The target is the protein Gp172, or possibly one domain of it. Its site combines an acidic loop, neighbouring strands bearing hydrophobic and acidic side chains, and a short stretch of helix.

Target sequence: MEENQIKLLLMNQRSEYLIGKVTELDEEPSILIEKCYEVTGEDTMIPFPKYSSQRDVFLTSENILSILDPTPKLLEIYNKL

The binder is an antibody Fv that starts as: VH: QVQLQESGPGLVKPSETLSLTCTVSGFSVSGYLLHWVRQAPGKGLEWLGVIYNSRYTFYNTPFTSRLTISVDTSKNQFSLKLSSVTAADTAVYYCARLPGKDGAHWGQGTLVTVSS VL: EIVLTQSPDFQSVTPKEKVTITCRASQSVSKYLHWYQQKPDQSPKLLIKHATELISGIPSRFSGSGSGTDFTLTINSLEAEDAATYYCQQSLSLPRTFGQGTKLEIK

Binder residues carry H: or L: for the heavy or light chain, and target residues have no prefix. Numbering runs sequentially along each chain. The target's loop runs through Leu25, Asp26, Glu27, Glu28 and Pro29; the strands supply Leu32, Glu34, Asp56 and Phe58; and the helix supplies Ser61 and Glu62.

Nothing here is measured: all structures and effects on binding are computed predictions. Each mutant is made from, and compared with, the best design so far, called the parent.

The first mutant combines H:p.Tyr32Arg, H:p.Pro99Tyr and L:p.Ser30Lys. In the parent, H:Tyr32 in CDR-H1 rests against Asp26, H:Pro99 in CDR-H3 grazes Glu27, and L:Ser30 in CDR-L1 hydrogen-bonds to Glu62. The combined change is predicted to hurt binding. The new tyrosine lies against Glu27, but H:His35 loses its packing there, and neither new basic residue finds a steady partner. Positive charge near an acidic surface seems insufficient by itself.

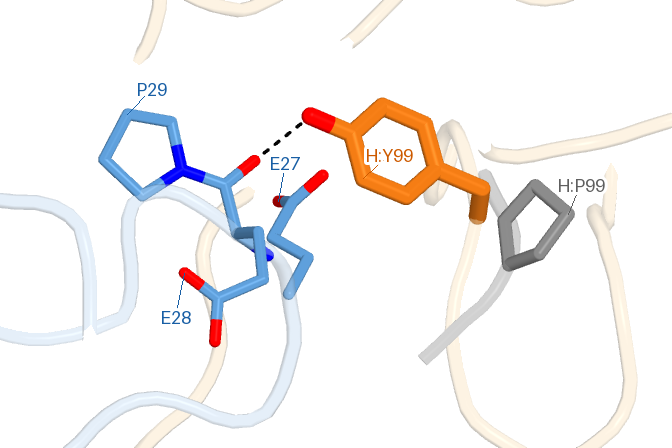
H:p.Pro99Tyr is shown beside Glu27, Glu28 and Pro29, with the old side chain gray, the new one orange and target residues blue. In every panel, a dashed line is a polar contact in that particular model; the description keeps to bonds found in a majority of the models.

The next mutant carries H:p.Leu33Ile, H:p.Tyr52Phe and L:p.Tyr32Arg. H:Leu33 in CDR-H1 touches Leu25, Glu27 and Phe58; H:Tyr52 in CDR-H2 touches Leu25 and Leu32; and L:Tyr32 in CDR-L1 touches Glu28 and Glu62. These substitutions are expected to make the antibody bind worse. The arginine forms salt bridges with both of its neighbouring glutamates, but the isoleucine misses Phe58, and the phenylalanine trades the two leucines for Phe58. Lost hydrophobic packing may outweigh the added charge pairs.

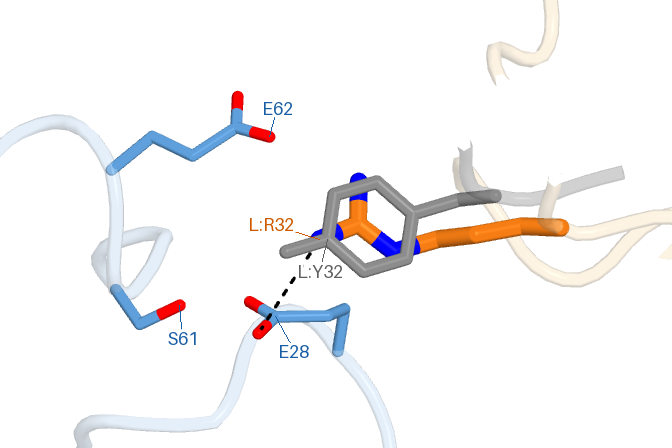
L:p.Tyr32Arg is shown with Glu28, Ser61 and Glu62.

H:p.Asp102Arg reverses the charge of a CDR-H3 aspartate that sits close to the target's Asp26. Taken alone, this variant is predicted to bind more tightly than the parent, and it becomes the new parent. The arginine lies against Asp26, making a salt bridge and a backbone hydrogen bond, while H:Arg97 gives up its own bridge there. Turning repulsion into attraction is the likely benefit. Elsewhere, H:Tyr56 gains contacts with Leu32, Glu34 and Asp56, and H:Leu33 slips off Phe58.

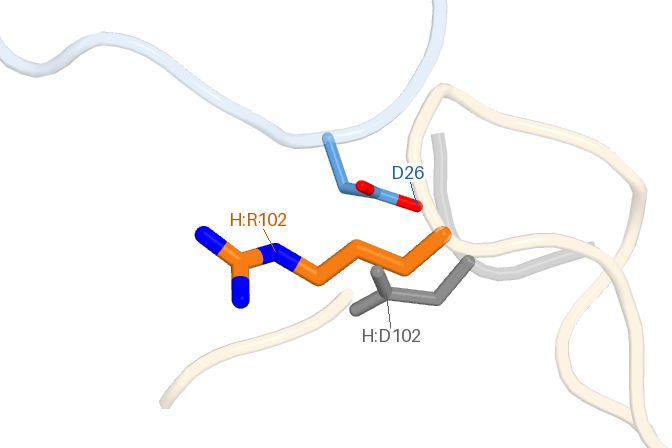
H:p.Asp102Arg is shown with Asp26.

H:p.Tyr52Pro replaces the CDR-H2 ring that now covers Leu25, Leu32 and Phe58. Its computed effect on binding is negative. Proline reaches only Phe58, and nearby H:Tyr56 loses Leu32 and its hydrogen bond to Glu34. Proline is probably too small to cover this hydrophobic patch, and its constrained backbone may also reshape the loop.

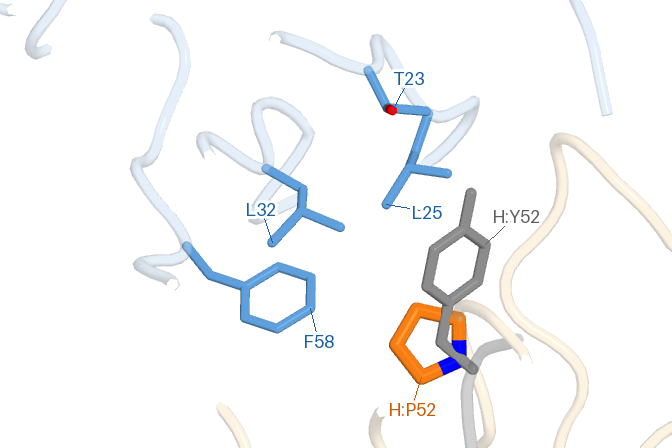
H:p.Tyr52Pro is shown with Thr23, Leu25, Leu32 and Phe58.

H:p.His35Lys alters a CDR-H1 histidine that both presses against Glu27 and hydrogen-bonds to it. The change is predicted to hurt binding badly. Lysine makes a salt bridge with Glu27, but the pose shifts: H:Tyr52 leaves Leu32, H:Tyr56 loses its hydrogen bonds, and H:Arg55 approaches the like-charged Lys21. The histidine's shape seems to matter more here than a full positive charge.

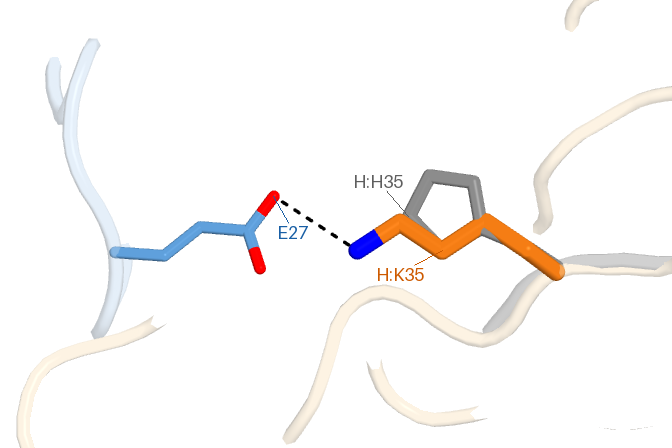
H:p.His35Lys is shown with Glu27, the old binder overlaid on the new pose.

H:p.Leu33Phe puts an aromatic ring where leucine contacts Leu25 and Glu27. In the prediction, this makes the antibody bind better, and the mutant becomes the parent. Phenylalanine keeps both contacts and reaches Phe58, while L:Leu94 settles against Pro29. A side chain with longer reach than leucine may fill the space beside the target's loop more completely.

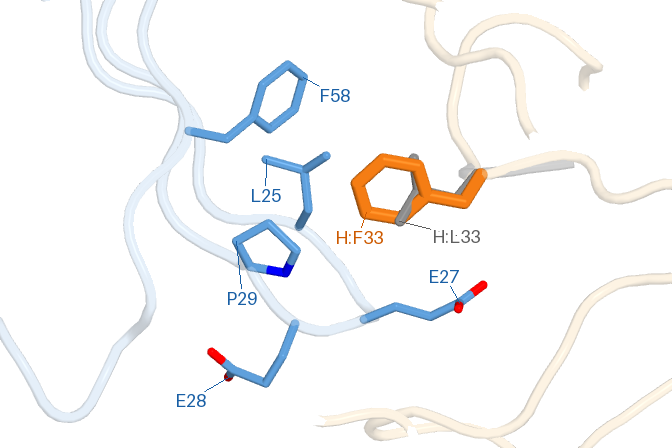
H:p.Leu33Phe is shown with Leu25, Glu27, Pro29 and Phe58.

H:p.Tyr32Ile, H:p.Pro99Arg and L:p.Arg96Tyr come together. H:Tyr32 lies on Asp26, H:Pro99 brushes Glu27, and L:Arg96 in CDR-L3 makes a salt bridge with Glu27 and a hydrogen bond to the Glu28 backbone. This variant is expected to bind far less tightly than the parent. The new tyrosine hydrogen-bonds to both partners but cannot pair charges, the isoleucine loses Asp26, and the new arginine only skims the loop. Leaving Glu27 without its countercharge is one plausible cause, though no substitution is isolated.

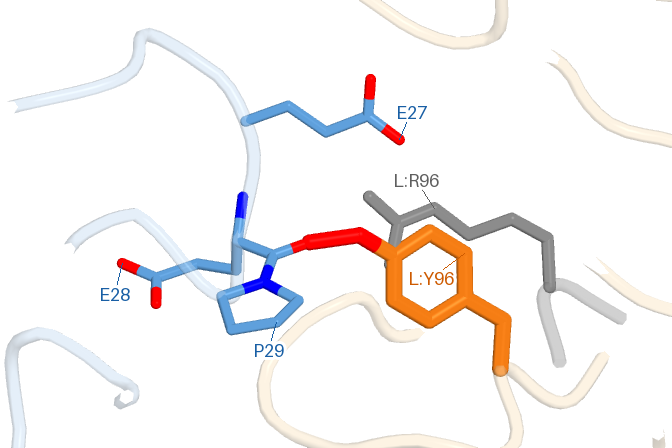
L:p.Arg96Tyr is shown with Glu27, Glu28 and Pro29.

L:p.Ile55Met exchanges a CDR-L2 residue that has no lasting contact with the target. The change is modelled as neutral for binding, and the parent stays. Methionine finds no partner either, as one might expect of a conservative swap away from the interface.

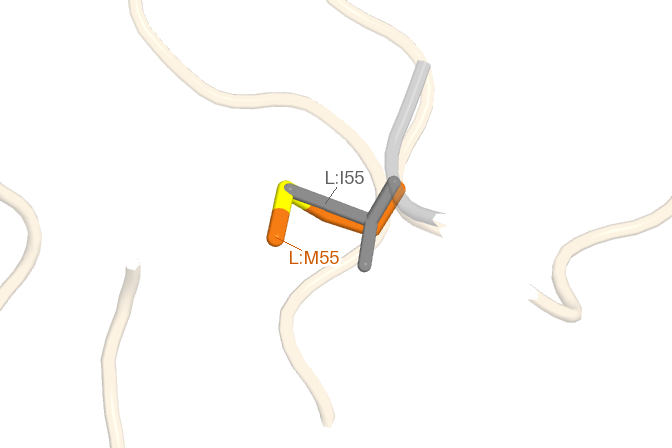
L:p.Ile55Met is shown, with no target residue near enough to draw.

H:p.Leu98Tyr enlarges a CDR-H3 residue that only grazes Glu27. The predicted effect on binding is negative. Tyrosine makes no more of that contact, while H:His35 loses its packing against Glu27, and H:Arg102 loses its packing and backbone hydrogen bond with Asp26. The ring may disturb neighbours that leucine holds in position.

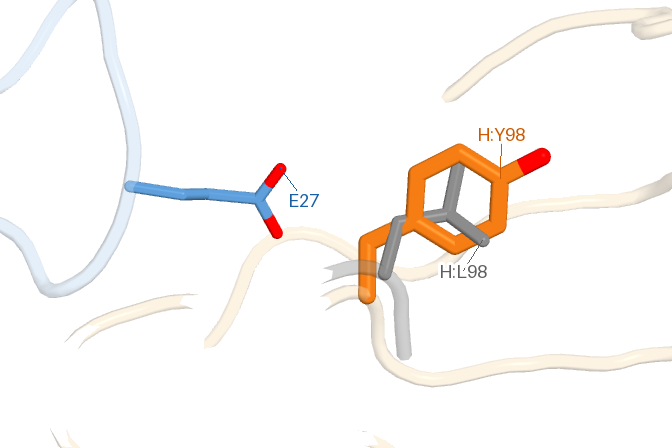
H:p.Leu98Tyr is shown with Glu27.

Another mutant joins H:p.Tyr56Ile, H:p.Pro99Lys and L:p.Leu94Phe. H:Tyr56 in CDR-H2 lies across Leu32, Asp56 and Phe58 and hydrogen-bonds to Glu34 and Asp56; H:Pro99 skims Glu27; and L:Leu94 in CDR-L3 meets Pro29. The combination is computed to hurt binding severely. Isoleucine retains only Phe58, and phenylalanine keeps Pro29. The lysine bonds to the Asp26 backbone, but H:Lys101 and H:Arg102 each lose a backbone hydrogen bond there. Disruption of both heavy-chain loops probably contributes.

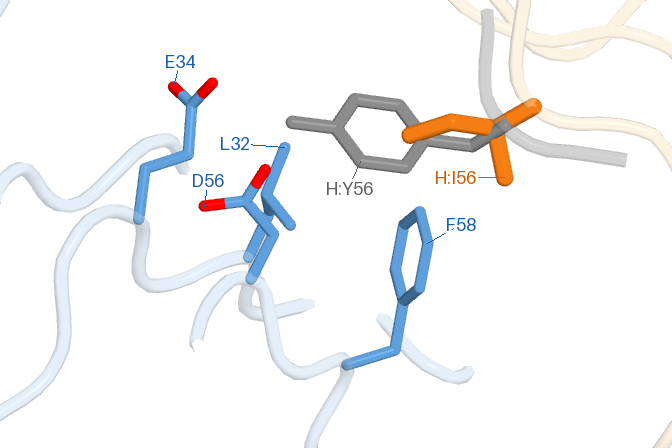
H:p.Tyr56Ile is shown with Leu32, Glu34, Asp56 and Phe58.

H:p.Tyr56Ser, H:p.Leu98Arg and L:p.Ser91His replace that same strand-covering tyrosine, the leucine that brushes Glu27, and a CDR-L3 serine that brushes Glu28. Together they are predicted to make the antibody bind far worse. No reliable arrangement of the complex emerges, so contacts cannot explain the result or assign it to one substitution.

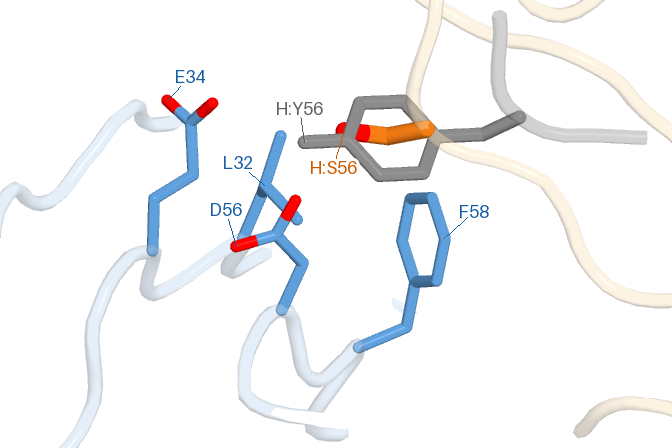
H:p.Tyr56Ser is shown with Leu32, Glu34, Asp56 and Phe58.

H:p.Phe33Met puts a flexible chain in place of the ring touching Leu25, Glu27 and Phe58. By prediction, this variant may well bind as tightly as the parent, which is retained. Methionine keeps Leu25 and Glu27 but misses Phe58. That particular contact therefore seems dispensable, and a long hydrophobic side chain may serve whether or not it is aromatic.

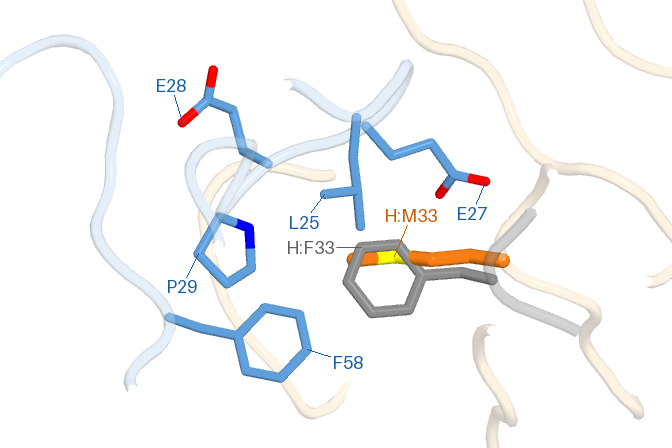
H:p.Phe33Met is shown with Leu25, Glu27, Pro29 and Phe58.

L:p.Ser91Lys places a long, basic side chain where serine lightly touches Glu28. Its modelled effect on binding is strongly negative. Lysine lies against Glu27 and forms a salt bridge, while H:Tyr32 loses Asp26. These contacts hardly explain so large a drop, but Glu27 already has H:His35 and L:Arg96 around it, and another cation may crowd them.

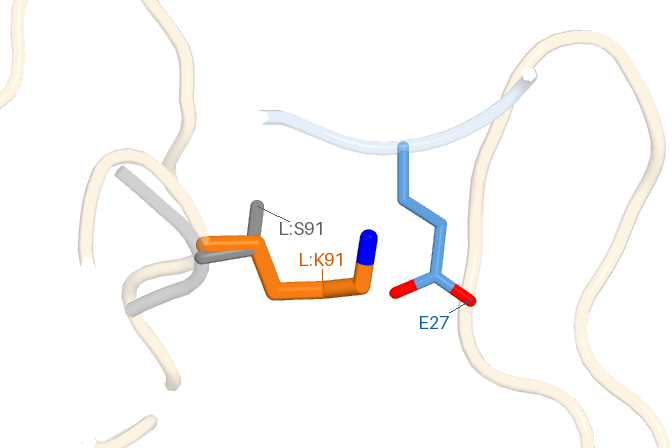
L:p.Ser91Lys is shown with Glu27.

L:p.Ser30Gly, L:p.Ser91Thr and L:p.Leu94Trp alter residues that, respectively, hydrogen-bond to Glu62, graze Glu28 and rest on Pro29. The set is predicted to be neutral for binding and is not carried forward. Glycine loses the hydrogen bond, threonine and tryptophan keep their predecessors' contacts, and H:Phe33 gains Pro29. Either the Glu62 bond is worth little, or other changes offset its loss.

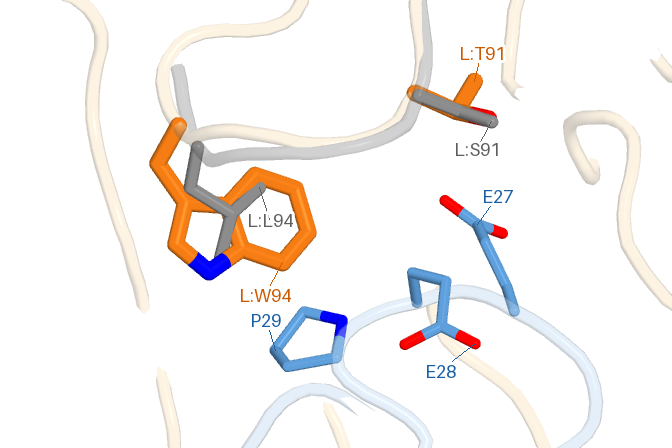
L:p.Leu94Trp and L:p.Ser91Thr are shown with Glu27, Glu28 and Pro29.

H:p.Leu98Asn swaps the leucine at the edge of Glu27 for a polar residue of similar size. This is expected to make the antibody bind worse. Asparagine still only skims Glu27, and H:Lys101 loses its packing against Asp26. Since tyrosine also fares worse here, leucine's shape and hydrophobicity may support CDR-H3 in ways that its direct contacts do not show.

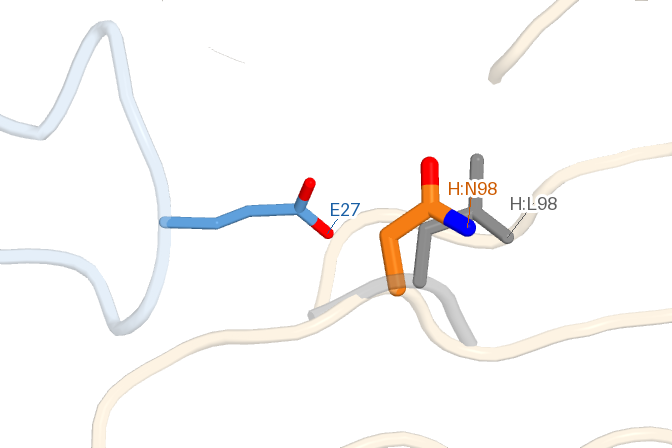
H:p.Leu98Asn is shown with Glu27.

L:p.Ile55Met returns alongside L:p.Ser91Gly and L:p.Arg96Lys. L:Ile55 sits away from the target, L:Ser91 brushes Glu28, and L:Arg96 holds Glu27 and the Glu28 backbone. This variant is predicted to bind more tightly than the parent and replaces it. Lysine preserves the salt bridge and hydrogen bond, glycine still grazes Glu28, and methionine remains out of contact. Elsewhere, H:Phe33 reaches Pro29, H:Phe58 meets the target's Phe58, and L:Tyr32 bonds to Ser61, though H:Lys101 loses its packing against Asp26. Because the methionine alone is neutral, the smaller CDR-L3 residues may be letting the target's loop seat better, but their contributions cannot be separated.

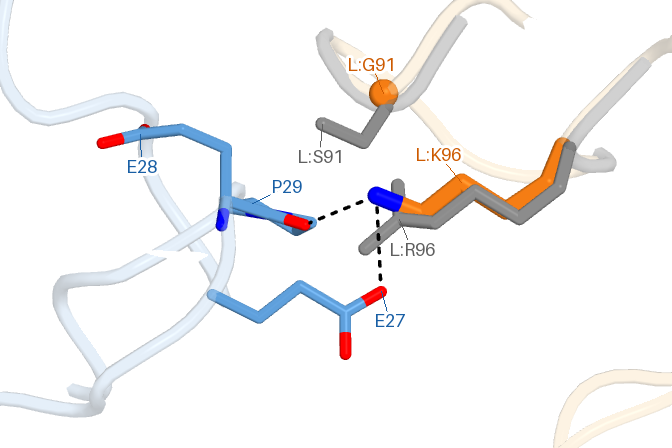
L:p.Arg96Lys and L:p.Ser91Gly are shown with Glu27, Glu28 and Pro29.

H:p.Phe58Ile, L:p.Tyr32Lys and L:p.Leu94Thr are made together. H:Phe58 in CDR-H2 touches the target's Phe58, L:Tyr32 lies against Glu28 and Glu62 and bonds to Ser61, and L:Leu94 covers Pro29. Their computed effect on binding is negative. Lysine forms a salt bridge with Glu28 but loses the helix, isoleucine has no stable contact, and threonine scarcely reaches Pro29. Both CDR-H2 tyrosines at the interface also leave Leu32. Again, new charge pairing seems not to repay lost packing.

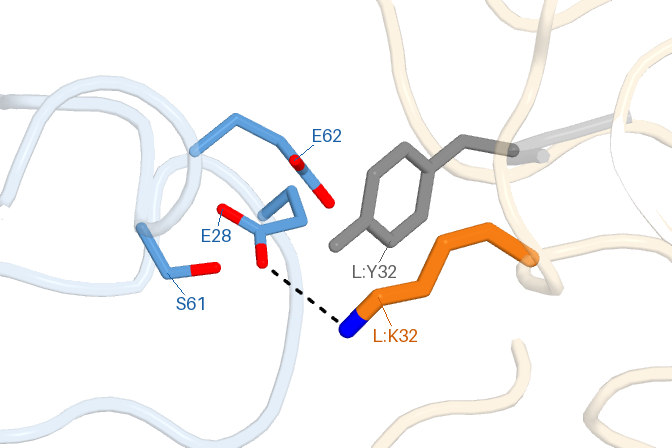
L:p.Tyr32Lys is shown with Glu28, Ser61 and Glu62.

The best design overall carries H:p.Leu33Phe, H:p.Asp102Arg, L:p.Ile55Met, L:p.Ser91Gly and L:p.Arg96Lys. It is predicted to bind far better than the starting antibody, and its interface is modelled with confidence.

Final sequence: VH: QVQLQESGPGLVKPSETLSLTCTVSGFSVSGYFLHWVRQAPGKGLEWLGVIYNSRYTFYNTPFTSRLTISVDTSKNQFSLKLSSVTAADTAVYYCARLPGKRGAHWGQGTLVTVSS VL: EIVLTQSPDFQSVTPKEKVTITCRASQSVSKYLHWYQQKPDQSPKLLIKHATELMSGIPSRFSGSGSGTDFTLTINSLEAEDAATYYCQQGLSLPKTFGQGTKLEIK

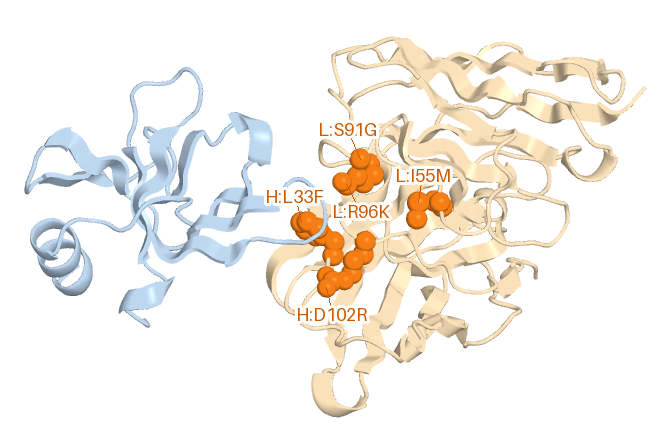
The whole final complex is shown with the target pale blue, the binder pale orange and the side chains that differ from the start as orange spheres.

The predictions favor a binder that meets the acidic loop of Gp172 with precisely placed partners: arginine rather than aspartate at H:102 for Asp26, and histidine at H:35 with lysine or arginine at L:96 for Glu27. Around these, they favor a long hydrophobic residue such as phenylalanine or methionine at H:33, and tyrosines at H:52 and H:56 to cover Leu25, Leu32 and Phe58, the latter also bonding to Glu34 and Asp56. Leucine suits H:98, and a small residue suits L:91. Evidence from combined substitutions, which is less certain, supports keeping the rings at H:32, H:58 and L:32 and the proline at H:99.

The predictions argue against shrinking the interface tyrosines, putting bulk at L:91, or adding positive charge simply because the site is acidic. Extra lysines beside Glu27 form salt bridges yet sharply weaken predicted binding, so a new charge looks most useful where it removes a repulsion and fits the surrounding packing.